User: The target is a carrier domain-containing protein from Betaproteobacteria.

Target sequence: MDAGAKQKLREFLKESLGKLGDHKDFSDSDSIFISGRLDSFSMMNLIMYLEESCGVDFSDFDFDVDLVDSVNDIEALVDSRR

Starting nanobody, numbered sequentially along the chain: QVQLVESGGGLVQAGDSLRLSCAASGRTISNLSIGWFRQALGKEREFVAVISSDGSETYYTDSVKGRFTISRDNAKNTVYLQMNSLKPEDTAVYYCARLMIPISEDARNPQFYRYWGQGTQVTVSS

The predicted pose of the binder on its target:
């Protein structure tokens, strides 16, 4: 995942948090779903974002929430599915 | 585009049993969590049951508990809904779909499902 795509992902997550009234900063290692900062609707929106913007194909696998629980986790998922 | 296919519907009498199947043509569903929903005429689509990819977690709506069993045979790439003690109020089109998020109480909400099949009609006469 290139640096430009990673920065767009951070902006997407920041926007998602903001829609829920959460304006606190986060690092690439911070928990965003298990911590309860984002909800199931945000996760569905993230899945659609990753399909459209990063080319991840969710049609052939399930995942646990820990697979997408931080920027670093999402980057690893995207890189494994290229 | 991935799409699931339901089969096994039909016309039966109250008290009968029926087994529905959910499969994908040419694709594995063994890695996917699969749910069943139903829609009666004039009603909204309602949750029936869901099963995790490894089969370790199953959940049912209250009205079917003890009568319906969701199961899977990953060697056959198929999810089943065994429906026993059928009642006229079970009459509906039954759909299977893939749960997109981890299994939780939100699995009852159809908004978290994709790859809906076209449905199979189950009609239970009194």
């Amino acid at each position: 995942m290139d640096a430009g795509a990673k920065q767009k992902l951070r902006e997407f997550l920041k926007e998602s948090l903001g829609k829920l009234g959460d304006h606190k900063d986060f690092s690439d290692s911070d928990s965003i779903f298990i911590s309860g900062r984002l909800d199931s609707f945000s996760m569905m929106n993230l899945i659609m974002y990753l399909e459209e913007s990063c080319g991840v194909d969710f049609s052939d696998f399930d995942f646990d929430v820990d697979l997408v629980d931080s920027v670093n986790d999402i980057e690893a998922l995207v890189d494994s599915r290229r | 585009q991935v799409q699931l296919v339901e089969s096994g519907g039909g016309l039966v009498q109250a008290g009968d049993s029926l087994r529905l199947s959910c499969a994908a043509s040419g694709r594995t569903i063994s890695n996917l969590s699969i749910g069943w929903f139903r829609q009666a005429l004039g009603k909204e689509r309602e949750f029936v049951a869901v099963i995790s990819s490894d089969g370790s977690e199953t959940y049912y709506t209250d009205s079917v508990k003890g009568r319906f069993t969701i199961s899977r045979d990953n060697a056959k790439n198929t999810v089943y809904l065994q429906m026993n003690s059928l009642k006229p109020e079970d009459t509906a089109v039954y759909y299977c779909a893939r749960l997109m998020i981890p299994i939780s109480e939100d699995a009852r909400n159809p908004q978290f499902y994709r790859y809906w099949g076209q449905g199979t009609q189950v009609t239970v006469s009194s």

Model: Everything said here about structures and binding comes from computational predictions, not measurements.

User: What does Leu32His do in the nanobody's CDR1?

Model: The mutant is predicted to bind far worse, so the starting design remains the incumbent. Leu32 rests against the target's loop residues Asp60 and Phe61. The more polar histidine may suit that spot poorly, but the mutant cannot be placed reliably, so its contacts are unknown.

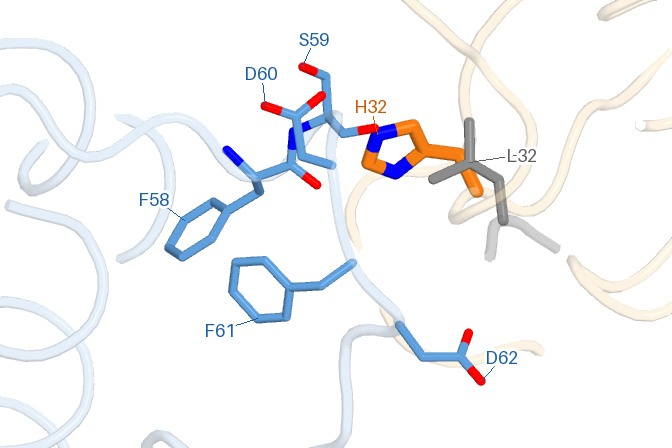
Leu32His beside target residues Phe58 to Asp62, with the old side chain gray, the new one orange and the target's residues blue. Dashes in these pictures mark polar contacts in a single prediction; only those that persist from model to model count as bonds in the text.

User: What about Phe112Tyr + Arg114Ile in CDR3?

Model: This pair is predicted to bind much worse and is dropped. In the incumbent, Phe112 lies against Ser40, Phe41 and Met44 on a target helix, and Arg114 also touches Met44. No dependable binding arrangement emerges for the mutant, and neither mutation can be blamed alone.

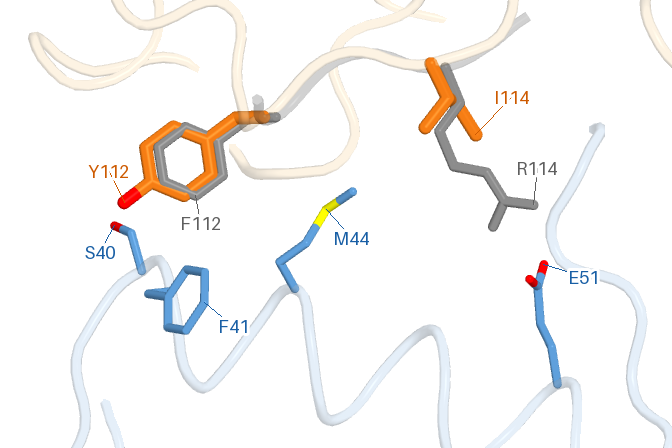
Phe112Tyr + Arg114Ile with the target's Ser40, Phe41, Met44 and Glu51.

User: And Phe112Val?

Model: It is predicted to bind worse, so Phe112 stays. Valine keeps the contact with the target's Phe41 but loses Ser40 and Met44, while the binder's Asn109 now leans on Phe41. Valine is probably too small to cover this largely nonpolar stretch of helix.

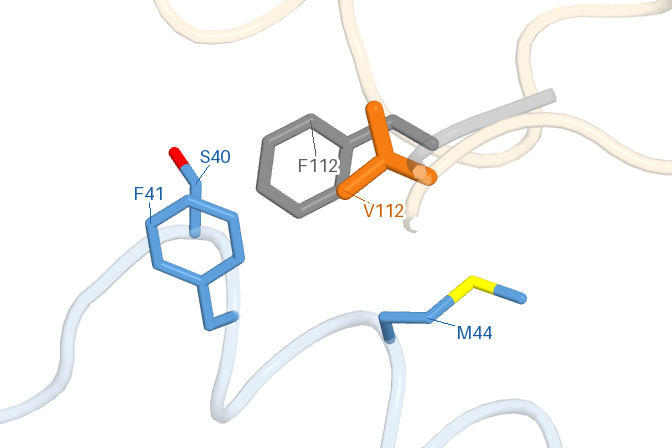
Phe112Val with the target's Ser40, Phe41 and Met44.

User: How does Asn31Glu + Ser33Arg fare in CDR1?

Model: This mutant is predicted to bind better and becomes the incumbent. Position 31 keeps its backbone-to-backbone hydrogen bond with the target's Asp62. Ser33 already hydrogen-bonds to that aspartate; Arg33 retains the backbone bond, lies against Asp62, forms a salt bridge with it and bonds to the target's Phe63 backbone. A long, positive side chain plausibly suits this acidic loop, though the mutations are not separated.

Elsewhere, the binder's Leu32 gains contact with target Asp62 and Ile101 with target Met44, while Pro102 loses target Phe63 and Arg114 largely leaves Met44.

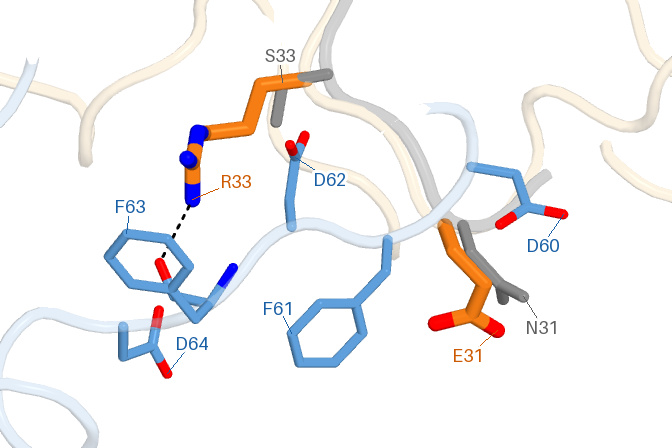
Asn31Glu + Ser33Arg beside target residues Asp60 to Asp64.

User: What happens with Arg33Tyr + Phe112Ile?

Model: Predicted binding is far worse, and the incumbent stands. Tyrosine cannot supply Arg33's salt bridge to the target's Asp62, and isoleucine lacks the ring that covers the target's Ser40, Phe41 and Met44. Either could matter, but there is no trustworthy model of this complex to consult.

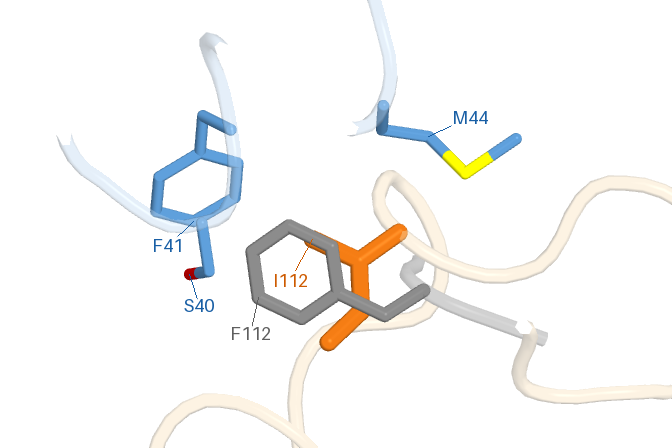
The Phe112Ile mutation with the target's Ser40, Phe41 and Met44.

User: How about Arg98Asn + Tyr115Leu in CDR3?

Model: The pair is predicted to bind worse and is not kept. Arg98 bonds to the target's backbone at Phe58 and Phe61 and forms a salt bridge with Asp62; the shorter, neutral Asn98 makes only a hydrogen bond to Asp62. Position 115 grazes the target's Ser59 either way, so losing arginine seems the likelier cause. New contacts from binder Glu31 to target Phe61 and binder Arg114 to target Glu51 apparently do not compensate.

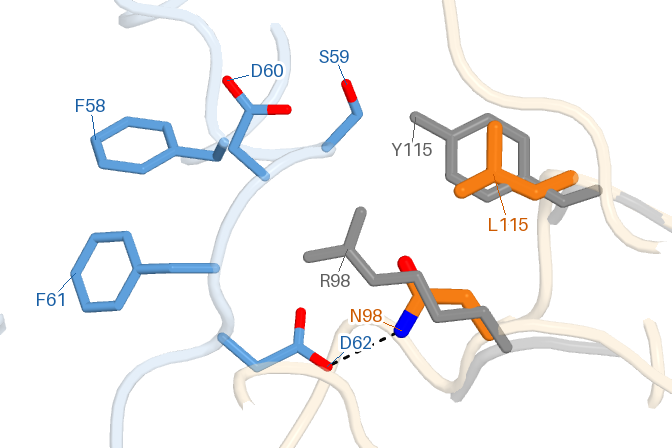
Arg98Asn + Tyr115Leu beside target residues Phe58 to Asp62.

User: What does Leu32Arg + Arg98Ile give?

Model: It is predicted to bind worse, leaving the incumbent in place. Where Leu32 simply rests on the target loop, Arg32 bonds to its backbone at Phe58, Ser59 and Phe61 and forms a salt bridge with Asp62. Ile98, however, makes no lasting contact, and the binder's Pro102 loses target Met43. Arginine at 32 thus recreates much of Arg98's chemistry, yet seems not to be an equal substitute.

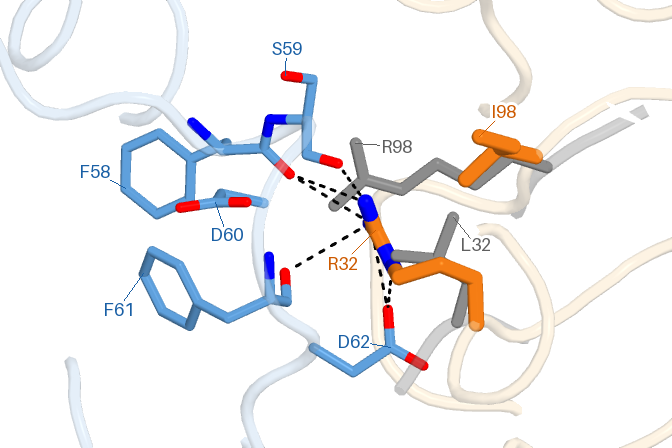
Leu32Arg + Arg98Ile beside target residues Phe58 to Asp62.

User: And Glu31Asn + Arg33Asp?

Model: This mutant is predicted to bind far worse and is discarded. Asp33 holds none of Arg33's contacts with the target's Asp62 and Phe63. The binder's Asn31 touches Asp62 without the backbone bond, and Arg98 loses its salt bridge there too. Since Asn31 makes that backbone bond in the starting design, the likely cause is repulsion between Asp33 and the acidic loop.

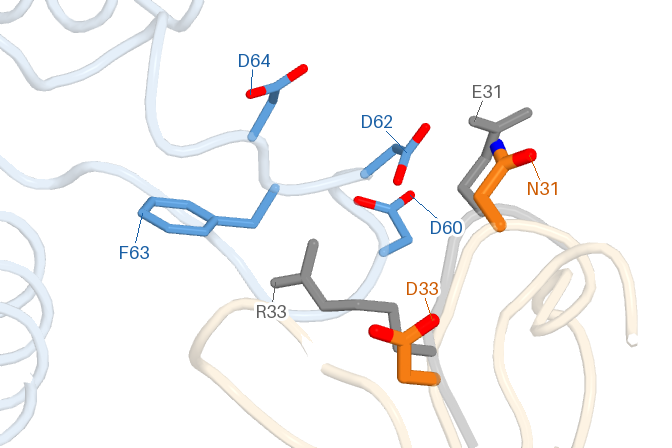
Glu31Asn + Arg33Asp with the target's Asp60, Asp62, Phe63 and Asp64.

User: What is the result for Arg98Phe + Arg114Met?

Model: Much worse binding is predicted, so both arginines stay. Phenylalanine cannot reproduce Arg98's bonds to the target's Phe58, Phe61 and Asp62, whereas Arg114 only brushes target Met44. That points toward position 98, tentatively, because the mutant's placement is uncertain.

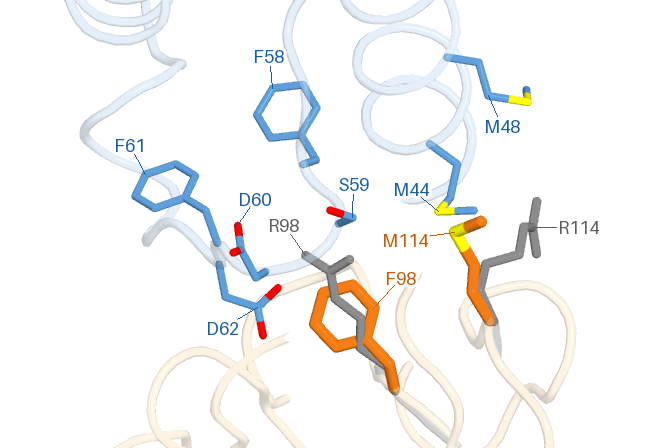
Arg98Phe + Arg114Met laid onto the incumbent's pose, with the target's Met44, Met48 and Phe58 to Asp62.

User: What does Gln111Phe do in CDR3?

Model: It is predicted to bind better and takes over as the incumbent. Gln111 contacts the target's Phe41, while Phe111 reaches both Phe41 and Met44. An aromatic ring probably matches these greasy helix residues better than a polar amide does. The gain comes even though binder Leu32 loses contact with target Asp62, and binder Ile101 with Met44.

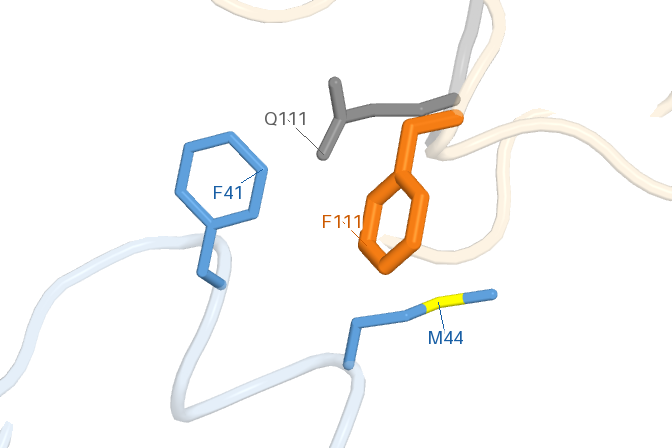
Gln111Phe with the target's Phe41 and Met44.

User: How does Leu99Trp + Ile101Thr compare?

Model: The mutant is predicted to bind far worse and is set aside. Leu99 only skims the target's Asp62, and Trp99 finds no stable partner. Ile101 sits against target Met43, whereas Thr101 merely grazes Met43 and Met44. The binder's Glu31 and Arg33 also lose their backbone bonds to Asp62, while its Arg27 gains salt bridges with target Asp57 and Asp60. This suggests a shift of CDR1 that the new charge pairs cannot offset.

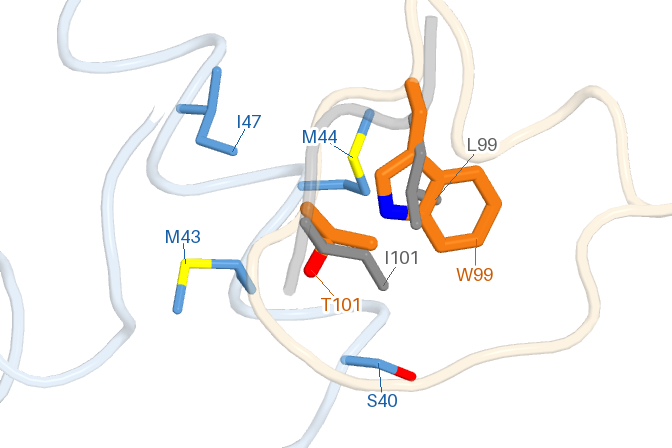
Leu99Trp + Ile101Thr with the target's Ser40, Met43, Met44 and Ile47.

User: What about Glu31Asn + Met100Leu + Phe111Glu?

Model: Together they are predicted to bind worse, and none is adopted. Position 31 keeps its backbone bond to the target's Asp62. Met100 contacts target Met44 and Ile47, but Leu100 reaches only Met44, and Glu111 hardly meets the Phe41 and Met44 that Phe111 covers. Thinner hydrophobic packing at either site could explain the loss.

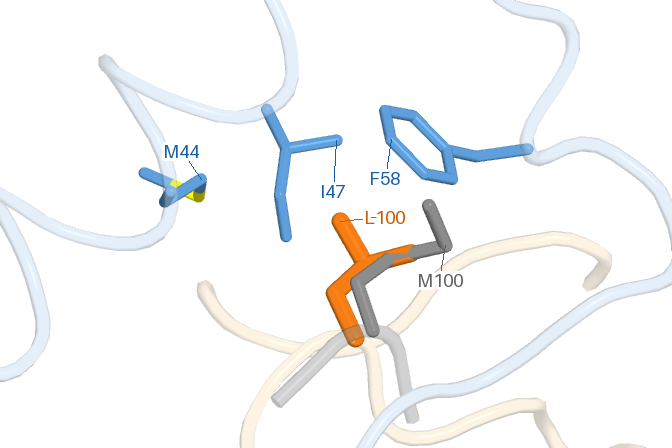
The Met100Leu mutation with the target's Met44, Ile47 and Phe58.

User: And Asn109Lys?

Model: Predicted binding is about the same, and the incumbent keeps Asn109. Both side chains only brush the target's Phe41, so the added charge probably has little to interact with.

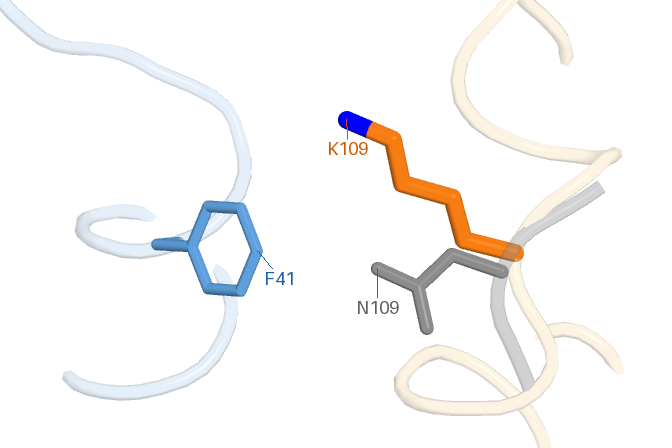
Asn109Lys with the target's Phe41.

User: What comes of Leu99Ser + Pro102Ala?

Model: This pair is predicted to bind much worse and is dropped. Position 99 stays marginal against the target's Asp62. Pro102 nestles against target Met43, Asp64 and Val65, but Ala102 only skims Asp64, and the binder's Asp106 loses its packing against target Ser40. Proline may both fill this site and hold CDR3 in shape, although Leu99Ser could also contribute.

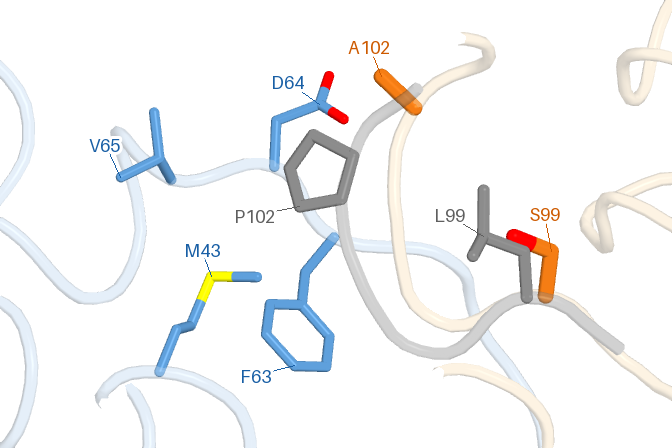
Leu99Ser + Pro102Ala with the target's Met43, Phe63, Asp64 and Val65.

User: How does Asp106Asn + Phe111Glu do?

Model: It is predicted to bind worse, so the incumbent is unchanged. Asn106 keeps the hydrogen bond to the target's Ser40 but not the packing. Glu111 again makes only glancing contact with target Phe41 and Met44. Both mutants carrying Glu111 lose ground, which suggests this patch disfavors a carboxylate, though neither isolates it.

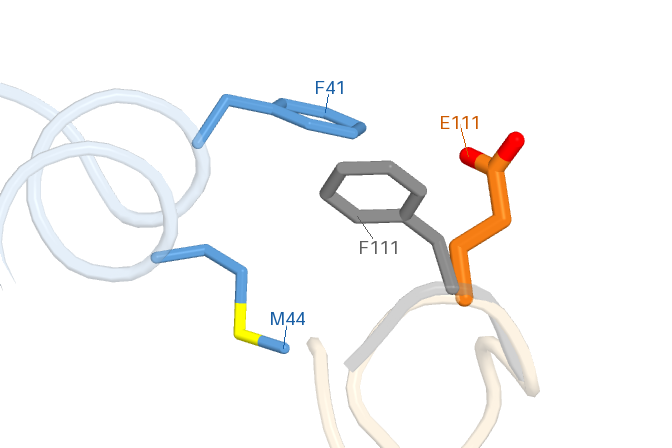
The Phe111Glu mutation with the target's Phe41 and Met44.

User: What about Leu32Glu + Ile101Phe?

Model: Binding is predicted to be far worse, and neither mutation is kept. Phe101 extends Ile101's contact with target Met43 to Met44, Ile47 and Phe63. Glu32, however, gives up Leu32's hold on target Asp60 and Phe61 and just grazes Ser59, while the binder's Glu31 and Arg33 lose their backbone bonds to Asp62. The acidic loop may repel glutamate, or the larger ring may displace the binder.

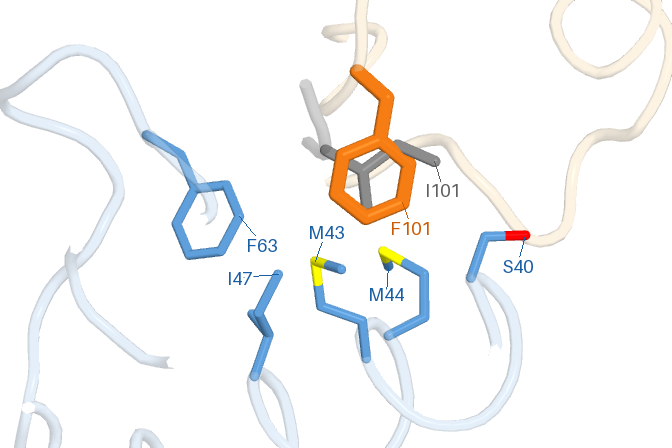
The Ile101Phe mutation with the target's Ser40, Met43, Met44, Ile47 and Phe63.

User: What does Glu31Asn + Asp106Ser + Phe111Trp give?

Model: The mutant is predicted to bind better and becomes the incumbent. Asn31 preserves the backbone bond to the target's Asp62, and Ser106 keeps the hydrogen bond to target Ser40 with less packing. Trp111 covers target Phe41 and Met44, as Phe111 does, and adds Met48, while the binder's Pro102 loses target Val65. The broader ring is a plausible source of the gain, but the credit belongs to the combination.

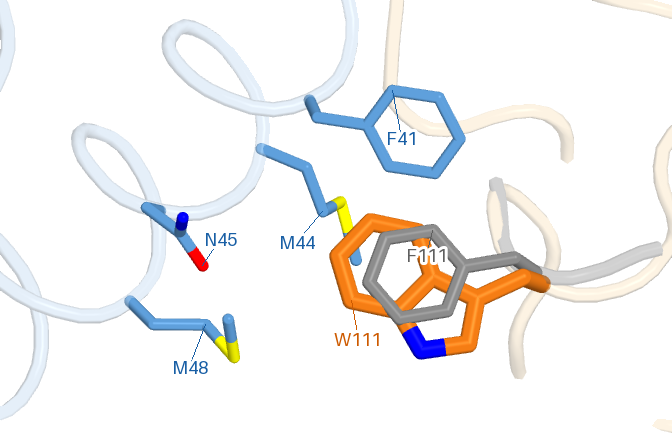
The Phe111Trp mutation with the target's Phe41, Met44, Asn45 and Met48.

User: And Asn31Trp + Pro102Arg + Ser106Tyr?

Model: This combination is predicted to bind far worse and is discarded. In the incumbent, Asn31 bonds to target Asp62, Pro102 lies against target Met43 and Asp64, and Ser106 bonds to target Ser40. All three replacements are bulkier and might crowd the interface, but no reliable arrangement is found to show this.

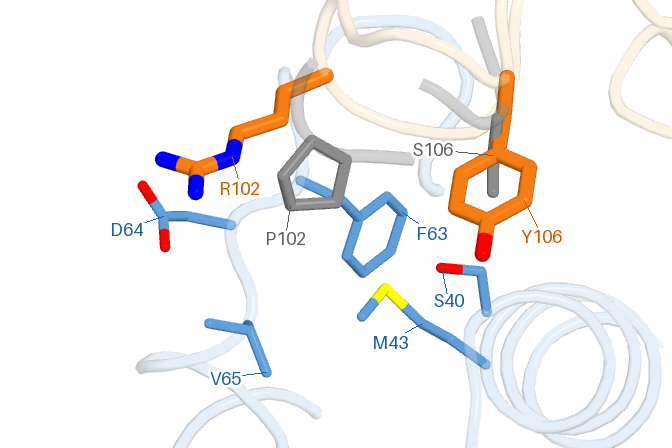
Pro102Arg + Ser106Tyr with the target's Ser40, Met43, Phe63, Asp64 and Val65.

User: What does Ser106Tyr do alone?

Model: It is predicted to bind worse, so Ser106 stays. Tyrosine trades the hydrogen bond to the target's Ser40 for packing against Ser40 and Phe41, and the binder's Pro102 loses target Met43. Aspartate, asparagine and serine all make that bond, so a compact polar residue seems to fit best. The milder loss here suggests that Asn31Trp, Pro102Arg or both add harm in the triple mutant.

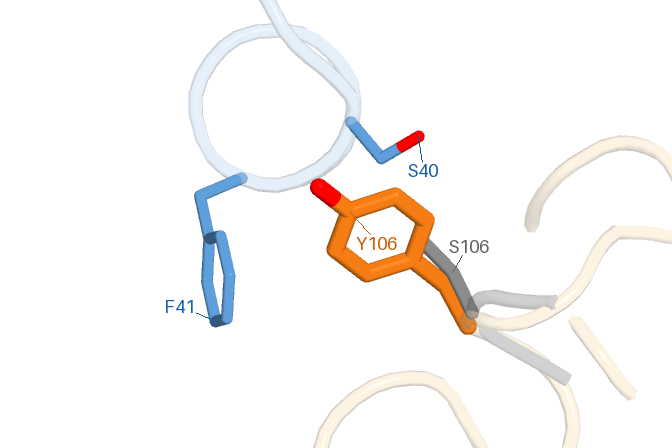
Ser106Tyr with the target's Ser40 and Phe41.

User: Which design is best overall?

Model: The incumbent, carrying Ser33Arg + Asp106Ser + Gln111Trp, is predicted to bind far better than the starting nanobody. Position 31 is back to its original asparagine.

Final sequence: QVQLVESGGGLVQAGDSLRLSCAASGRTISNLRIGWFRQALGKEREFVAVISSDGSETYYTDSVKGRFTISRDNAKNTVYLQMNSLKPEDTAVYYCARLMIPISESARNPWFYRYWGQGTQVTVSS

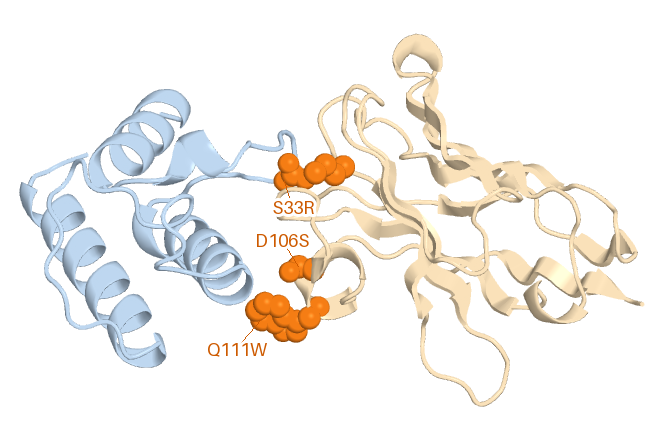
The final complex, with the target pale blue, the binder pale orange and side chains that differ from the start as orange spheres.

User: What does this target want from a binder?

Model: The predictions favor holding two surfaces at once, as the confidently modelled final interface does. At the target's acidic loop, they favor binder arginines at 33 and 98, which pair with Asp62 and bond to the nearby backbone. Backbone bonds from binder positions 31 and 33 and a nonpolar Leu32 complete that grip.

On the target helix bearing Phe41, Met43, Met44, Ile47 and Met48, they favor hydrophobic cover: large aromatic side chains at binder positions 111 and 112, supported by Met100, Ile101 and Pro102. A small polar residue at 106 supplies the hydrogen bond to target Ser40.

They disfavor shrinking the binder's Phe112 to valine, histidine at 32 and tyrosine at 106. On the less direct evidence of combined mutations, they also disfavor replacing Arg98 or Pro102, acidic residues at 32, 33 or 111, and extra contacts that come at the expense of the backbone bonds to the target's Asp62.